Reading a minibinder interface on a SurA N-terminal domain-containing protein

The surface this binder covers is a mix of helices and loops, with aromatic, methionine and proline side chains lying among charged ones. It belongs to a SurA N-terminal domain-containing protein from the Alteromonas/Salinimonas group, and the sequence shown may be just one domain. The binder is a helical miniprotein of 71 residues. Nothing here is measured: the structures and all effects on binding are a model's predictions.

Target sequence: MRMQQLKLIIMTMWLGLWIQPAVVYANQAPAQVVATVLDEQITLAHISPDKKTLAEMARGNSVTKEMALASYRQHQLTQKIVDTVLKDYAKAQHITTNPQLVSQFVKRFAASDTRKPRTADIKKMAREQVNTWLIDKALYQQHGGVVVFTPRKPLFPVEAYQIEFRRYQQQGQLTIHDAGLKAGFWQTFEKNYDFEIPPSQVSFAKPWWLTTDIMP

Starting binder: MRSSDYLYFLLKFLEELFDKSNNPELVLAALKQQFEEAKNRGLPGFLDPEEMREMAELIRRMERKLERRRR

The predicted pose of the binder on its target:
Amino acid sequence: MRMQQLKLIIMTMWLGLWIQPAVVYANQAPAQVVATVLDEQITLAHISPDKKTLAEMARGNSVTKEMALASYRQHQLTQKIVDTVLKDYAKAQHITTNPQLVSQFVKRFAASDTRKPRTADIKKMAREQVNTWLIDKALYQQHGGVVVFTPRKPLFPVEAYQIEFRRYQQQGQLTIHDAGLKAGFWQTFEKNYDFEIPPSQVSFAKPWWLTTDIMP
Amino acid sequence: MRSSDYLYFLLKFLEELFDKSNNPELVLAALKQQFEEAKNRGLPGFLDPEEMREMAELIRRMERKLERRRR
């Protein structure tokens, strides 16, 4: 073995020890807290996919594993924060289910299709949508602000969401410790408001499934 | 319960909204933007492959409806 190859092997082993501490920290990073929401600590493990899911996402979407991992983590963290905060908000506002709205959701969609959905529990979905609607209505009534149309949430009070999440942050009830995840979370609610519903046309009088008067 | 069941009902609502809207081009533009964001992010948590196909089919139907209206 030539001297130059031996020096490279020794240097690689020494750099491996330096990298090993960093890799060990990365491998032990699953317990690292990335956000604290009320009494809940959200760890990197809570928002990370398993190896099989990550490989499938990267392959299926033709992106690197690093890009798929970052996107997955951002989505999961945002979802966990939103779910936790809005559950707490609903409790503080005494928002409870509304059986009449649940029945109207079921009636609207159960009879409209000859092909049945794979899931038979439309009631569970209806309860979730009614709860989301009541929270959105309460947030808009409290804060006002920009409302946008999105395909997944046709009447989205995006500015009211931002205001309420900032209130939780200012009260020490929401902290995001990772700078990248923090920036991505707030960009969900703070970037430009594509497809704004004109203020004079915003109405939370009826849930989106009971009207088509959402857009001009 | 699958998120695709919710999207199925939402897509039926969106087509009804499009058909009744005074500004169907805006409805289509919003749907296309969300489709492109979902496609470019490549996350199953937003849309799975079946949901992507169903959204693409709705977009194509809306485009054909607009093309017929312009004649």

Each candidate makes one or two swaps in the binder and is compared with the baseline, the top-ranked design up to that point.

Q: What do Phe46Ala and Leu47Met do in the loop after the binder's second helix?

A: The candidate ranks about level, so the baseline stays. Phe46 only grazes the target's His75, while Ala46 makes a backbone hydrogen bond to the target's Arg152. Position 47 brushes Arg152 as either residue. Binder Asp5 loses its hold on target Thr119, which may offset the new bond.

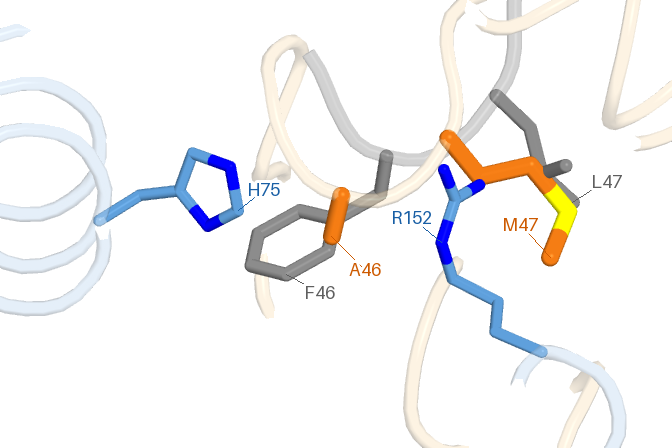
Phe46Ala and Leu47Met beside target His75 and Arg152, with old side chains gray, new ones orange and target residues blue. Only one of the repeated predictions is pictured each time, with dashes for its possible hydrogen bonds; some don't hold up in repeat predictions, and the text doesn't count them.

Q: How do the loop swaps Ser21Met and Phe46Asn fare?

A: The prediction hardly moves, and neither is kept. Met21 rests against the target's Met215, which serine barely reaches, while Asn46 has no lasting contact. The binder resettles, with its Asp5 trading target Thr119 for a salt bridge to Arg115 and its Glu16 leaving target Thr212. These exchanges seem to balance.

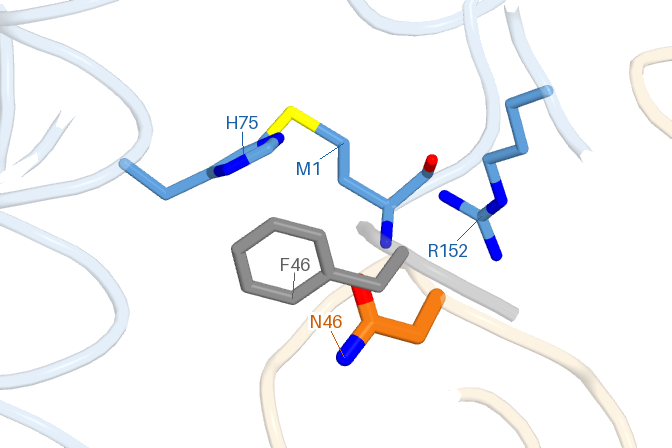
Phe46Asn with target Met1, His75 and Arg152.

Q: What about Phe9Pro in the first helix, with Glu37Lys in the second?

A: The ranking is much the same, and the baseline stands. Phe9 lies against the target's Phe109, Ile122 and Met125. In a shifted pose, Pro9 still meets Phe109 and Met125 but exchanges Ile122 for Phe105. Position 37 makes no consistent contact with either charge. Proline usually strains a helix, but its nonpolar ring may serve adequately on this greasy patch.

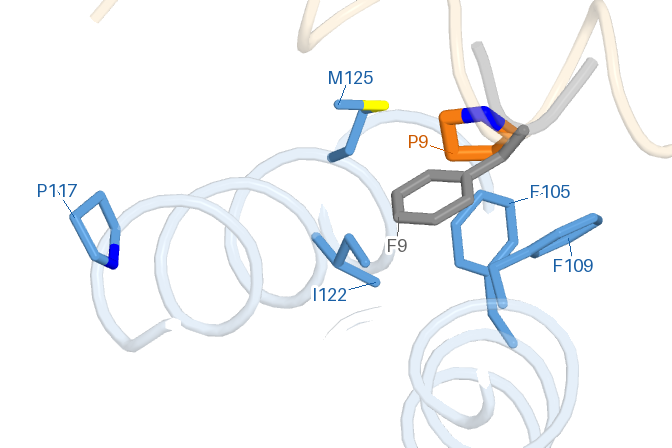
Phe9Pro with target Phe105, Phe109, Pro117, Ile122 and Met125.

Q: What follows from Tyr6Phe in the first helix and Ser21Thr in the loop after it?

A: This candidate ranks higher and becomes the baseline. Phe6 keeps tyrosine's contacts with the target's Met125, Gln129 and Trp208, but lacks the hydroxyl that bonded to the backbone of Arg152. Thr21 only skims target Met215 and Pro216, and binder Leu10 loses touch with target Pro154. A plain ring may suit this largely nonpolar site, but the contacts do not explain the gain, and neither swap can be credited alone.

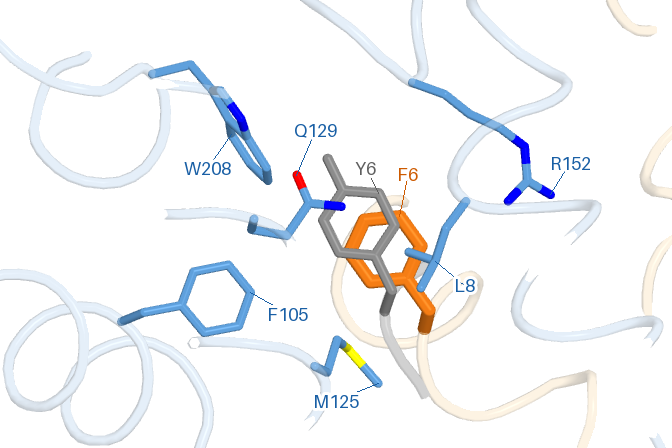
Tyr6Phe with target Leu8, Phe105, Met125, Gln129, Arg152 and Trp208.

Q: How do Phe6Asp and Leu14Val, both in the first helix, compare?

A: They come out behind in the prediction and are dropped. Asp6 retains the target's Met125, loses Gln129 and Trp208, and sits near the like charge of Glu128. The shorter Val14 reaches target Pro151 but no longer Phe149. The binder moves, and its Leu10 and Phe13 lose contacts too. Reduced nonpolar coverage and charge repulsion are plausible causes, though the swaps' shares cannot be separated.

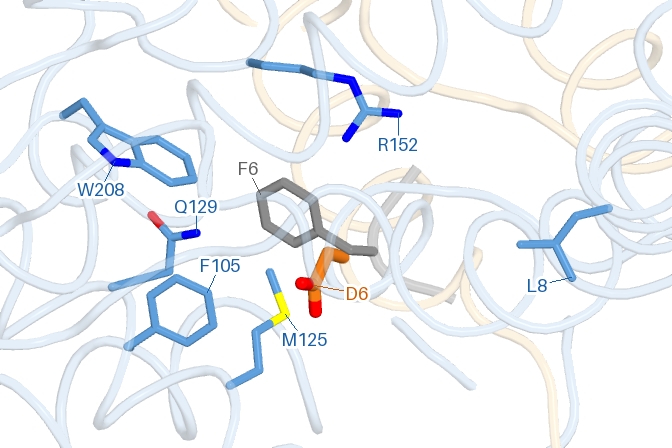
Phe6Asp with target Leu8, Phe105, Met125, Gln129, Arg152 and Trp208.

Q: What does Gly45Ser do in the loop after the second helix?

A: It makes no real difference to the ranking and is not kept. Gly45 just brushes the target's Arg152, and Ser45 finds no regular partner. Elsewhere, binder Tyr8 gains a hydrogen bond to target Asp113. Position 45 appears peripheral.

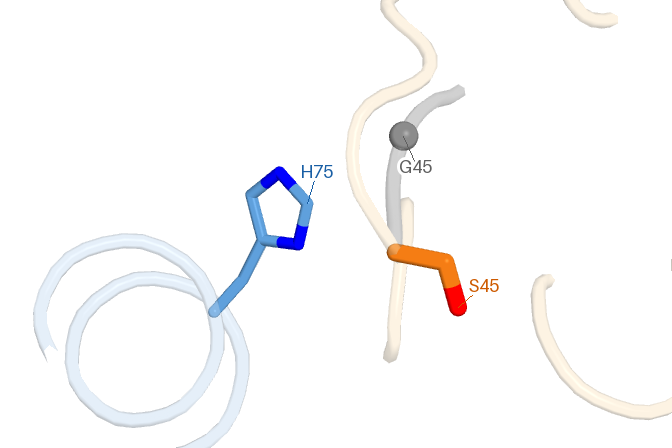
Gly45Ser near target His75, with the old binder laid onto the new pose.

Q: And Glu51Phe with Glu54Leu, in the third helix?

A: The result is roughly a tie, leaving the baseline in place. Position 51 stays clear of the target, and Leu54 gives up glutamate's faint contact with target Arg115. Small contacts come and go as the binder repositions. Nonpolar side chains probably add little when they have no surface to bury against.

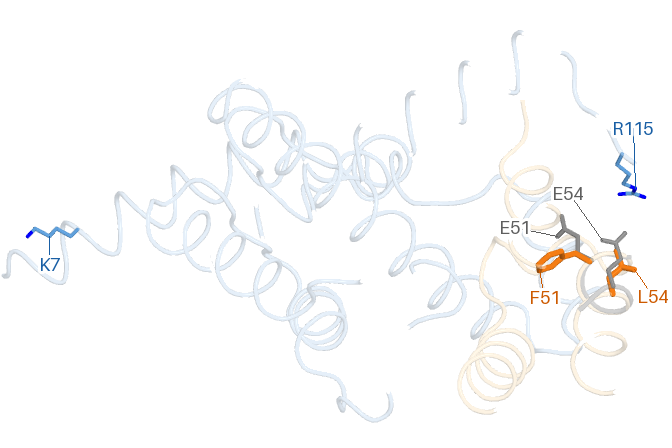
Glu51Phe and Glu54Leu with target Lys7 and Arg115.

Q: Where do Arg41Glu, in the second helix, and Leu43Gly, in the next loop, leave the design?

A: It ranks about where it did, and neither swap carries forward. Arg41 lightly touches the target's Leu17, Trp18, Ile19 and Ser71. Gly43 gives up leucine's packing against target Met57, Ser71 and His75, while the backbones of binder Glu41 and Gly42 form hydrogen bonds to Ser71. Backbone bonding may compensate for the missing side chain.

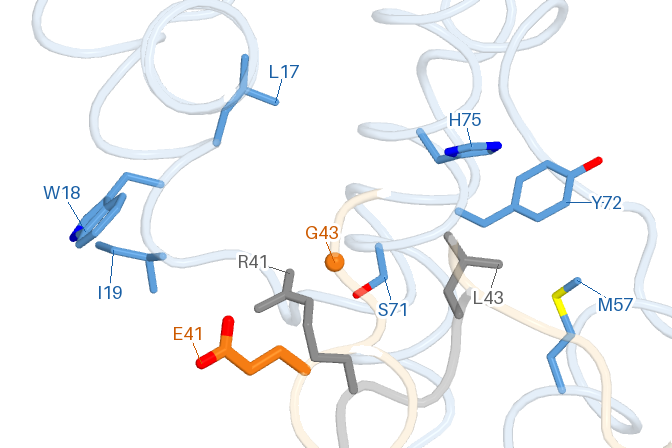
Arg41Glu and Leu43Gly with target Leu17, Trp18, Ile19, Met57, Ser71, Tyr72 and His75.

Q: What is the effect of Leu17Tyr in the first helix?

A: This swap is expected to hurt, and leucine stays. Leu17 nestles among the target's Phe149, Thr212, Ile214 and Met215, whereas Tyr17 keeps only Thr212 and Ile214. The pose changes, separating binder Phe13 from target Ile214 and binder Val27 from target Met215. The longer, rigid tyrosine probably fits poorly and disturbs its neighbors.

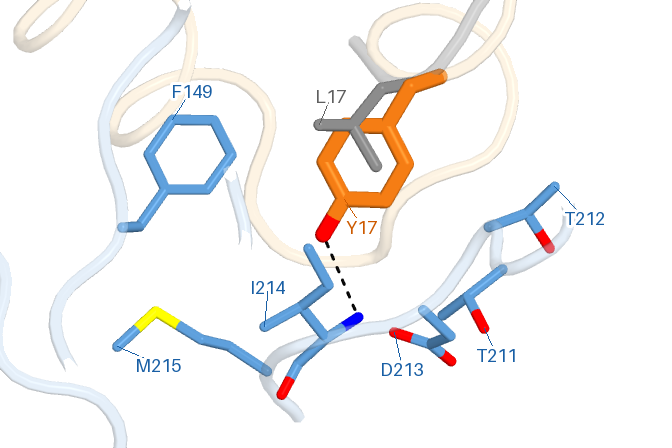
Leu17Tyr with target Phe149, Thr211, Thr212, Asp213, Ile214 and Met215.

Q: How does Ser4Glu, just before the first helix, turn out?

A: The prediction is essentially unchanged, as is the baseline. Ser4 has no stable contact, and Glu4 only grazes the target's Arg118. With the binder repositioned, its Asp5 meets target Pro117 and bonds to the backbones of Arg118 and Thr119. Such exposed polar contacts compete with water, which may limit their worth.

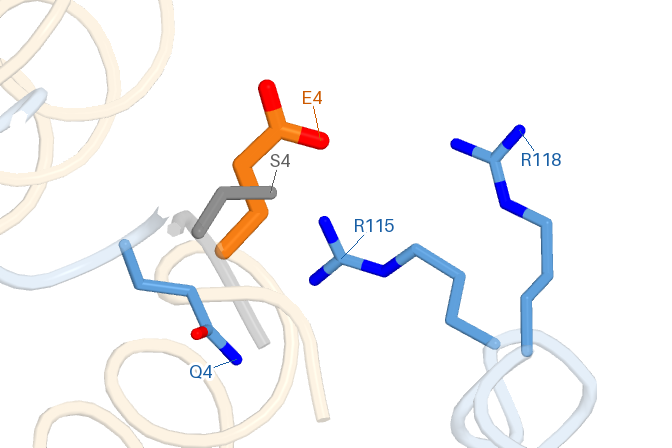
Ser4Glu with target Gln4, Arg115 and Arg118.

Q: What happens with Leu7Trp in the first helix?

A: The candidate comes out ahead in the prediction, and Trp7 joins the baseline. Leu7 makes no sustained contact, but tryptophan reaches the target's Arg152. Binder Phe9 also picks up target Pro117. A broad aromatic ring suits arginine's long chain and flat, charged tip, so the new packing is a likely reason for this single swap's benefit.

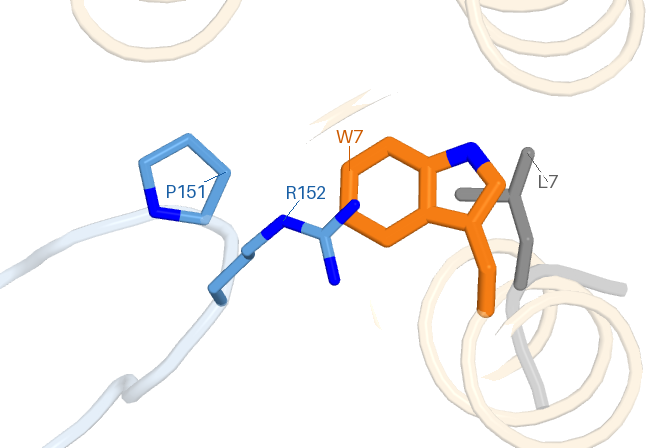
Leu7Trp with target Pro151 and Arg152.

Q: What comes of the loop swaps Leu43Ala and Phe46Leu?

A: They rank neither higher nor lower to any real degree, and are set aside. Position 43 now only skims the target's Ser71, whether leucine or alanine. Phe46 lies against target Arg152 and makes a backbone hydrogen bond to it, while Leu46 merely brushes it. This loop again seems to contribute little.

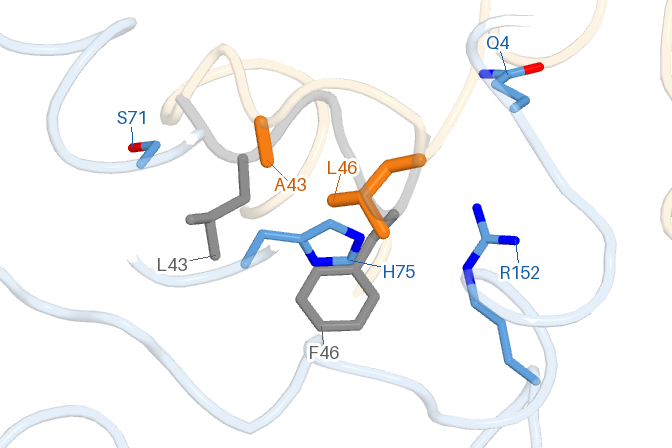
Phe46Leu and Leu43Ala with target Gln4, Ser71, His75 and Arg152.

Q: How does the design respond to Leu10Ile in the first helix and Leu26Ile in the second?

A: It ranks higher, and both swaps enter the baseline. Leu10 touches the target's Pro151, Arg152, Pro154 and Trp208, while Ile10 keeps only Trp208. Position 26 moves from target Phe195 to Met215. Binder Lys12 gains contact with target Ser112, and binder Asn23 bonds to the backbone of target Pro216, though binder Glu54 loses a salt bridge to target Arg115. Isoleucine's earlier branching may seat the helices differently, but the contacts give no clear explanation or way to divide the credit.

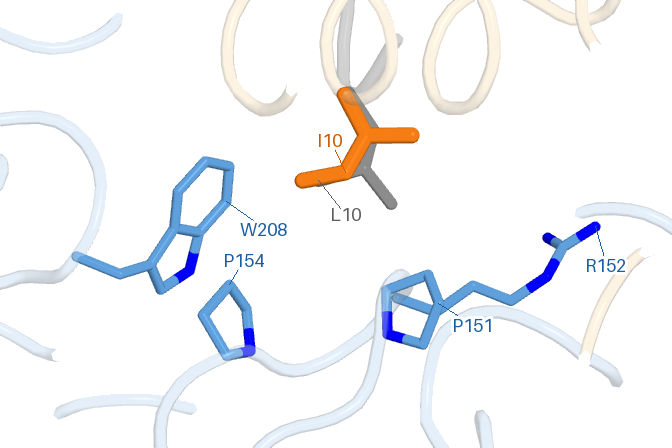
Leu10Ile with target Pro151, Arg152, Pro154 and Trp208.

Q: What do Phe6Lys and Glu16Gln do in the first helix?

A: The candidate ranks far lower, so the baseline holds. Phe6 contacts the target's Met125, Gln129, Arg152 and Trp208, and Lys6 retains only Met125. Gln16 replaces a salt bridge to target Arg108 with a neutral hydrogen bond and loses Thr212. The binder also shifts. As with aspartate, a charge at position 6 probably cannot replace the ring, though the lost salt bridge may matter too.

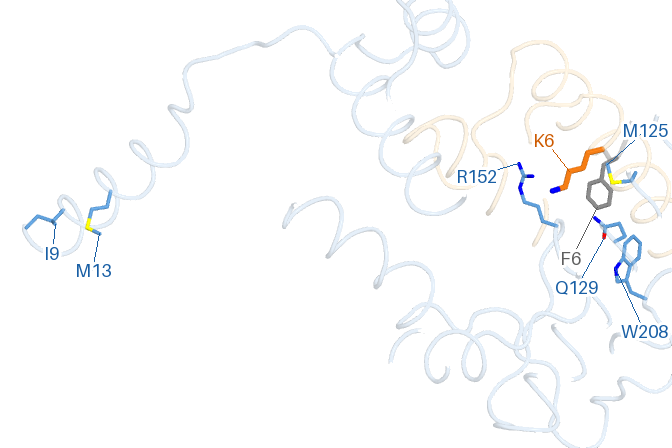
Phe6Lys with target Ile9, Met13, Met125, Gln129, Arg152 and Trp208.

Q: What about Phe9Ile in the first helix and Ala29Glu in the second?

A: The pair finishes about even with the baseline and is not adopted. Ile9 keeps the target's Phe109 and Met125, losing Asp113 and Ile122 but gaining Phe105. Glu29 rests on target Phe195, as alanine does. Binder Phe6 slips off target Trp208, while binder Arg41 gains a backbone bond to target Ser71. Position 9 again appears to accept different nonpolar shapes.

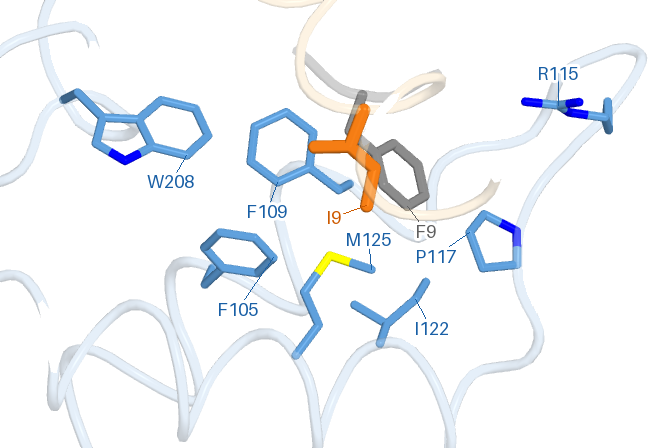
Phe9Ile with target Phe105, Phe109, Arg115, Pro117, Ile122, Met125 and Trp208.

The best design overall carries Tyr6Phe, Leu7Trp, Leu10Ile, Ser21Thr and Leu26Ile. It ranks far higher than the start, and its interface is predicted with confidence.

Final binder: MRSSDFWYFILKFLEELFDKTNNPEIVLAALKQQFEEAKNRGLPGFLDPEEMREMAELIRRMERKLERRRR

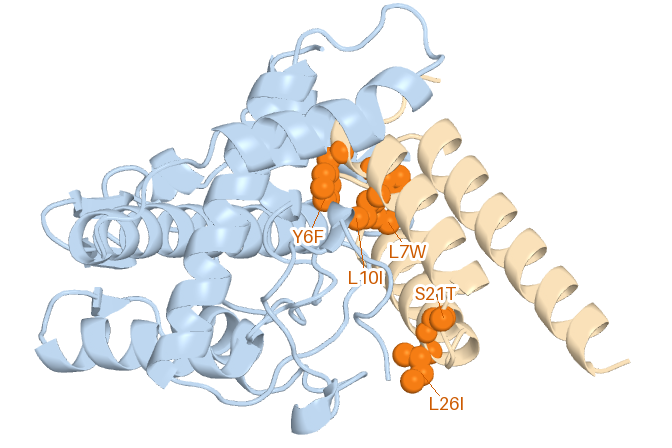
The whole final complex, with the target pale blue, the binder pale orange and side chains that differ from the start as orange spheres.

The predictions favor a binder whose first helix presents a largely nonpolar face. They favor phenylalanine at position 6 against the target's Met125 and Trp208, tryptophan at 7 against its Arg152, and leucine at 17 beside its Phe149. Isoleucines at binder positions 10 and 26 are favored as a pair, meeting target Trp208 and Met215. Binder Phe13 and Leu14 complete that face, and position 9 accepts several nonpolar shapes against target Phe109 and Met125. In the final model, binder Glu16 pairs with target Arg108, while the second helix covers target Phe149, Pro151 and Phe195.

The predictions disfavor tyrosine at binder position 17 and the pairs that put a charge at 6, whether alongside a shorter residue at 14 or a neutral one at 16. The swaps tried in the loop after the second helix and in the third helix are expected to change little.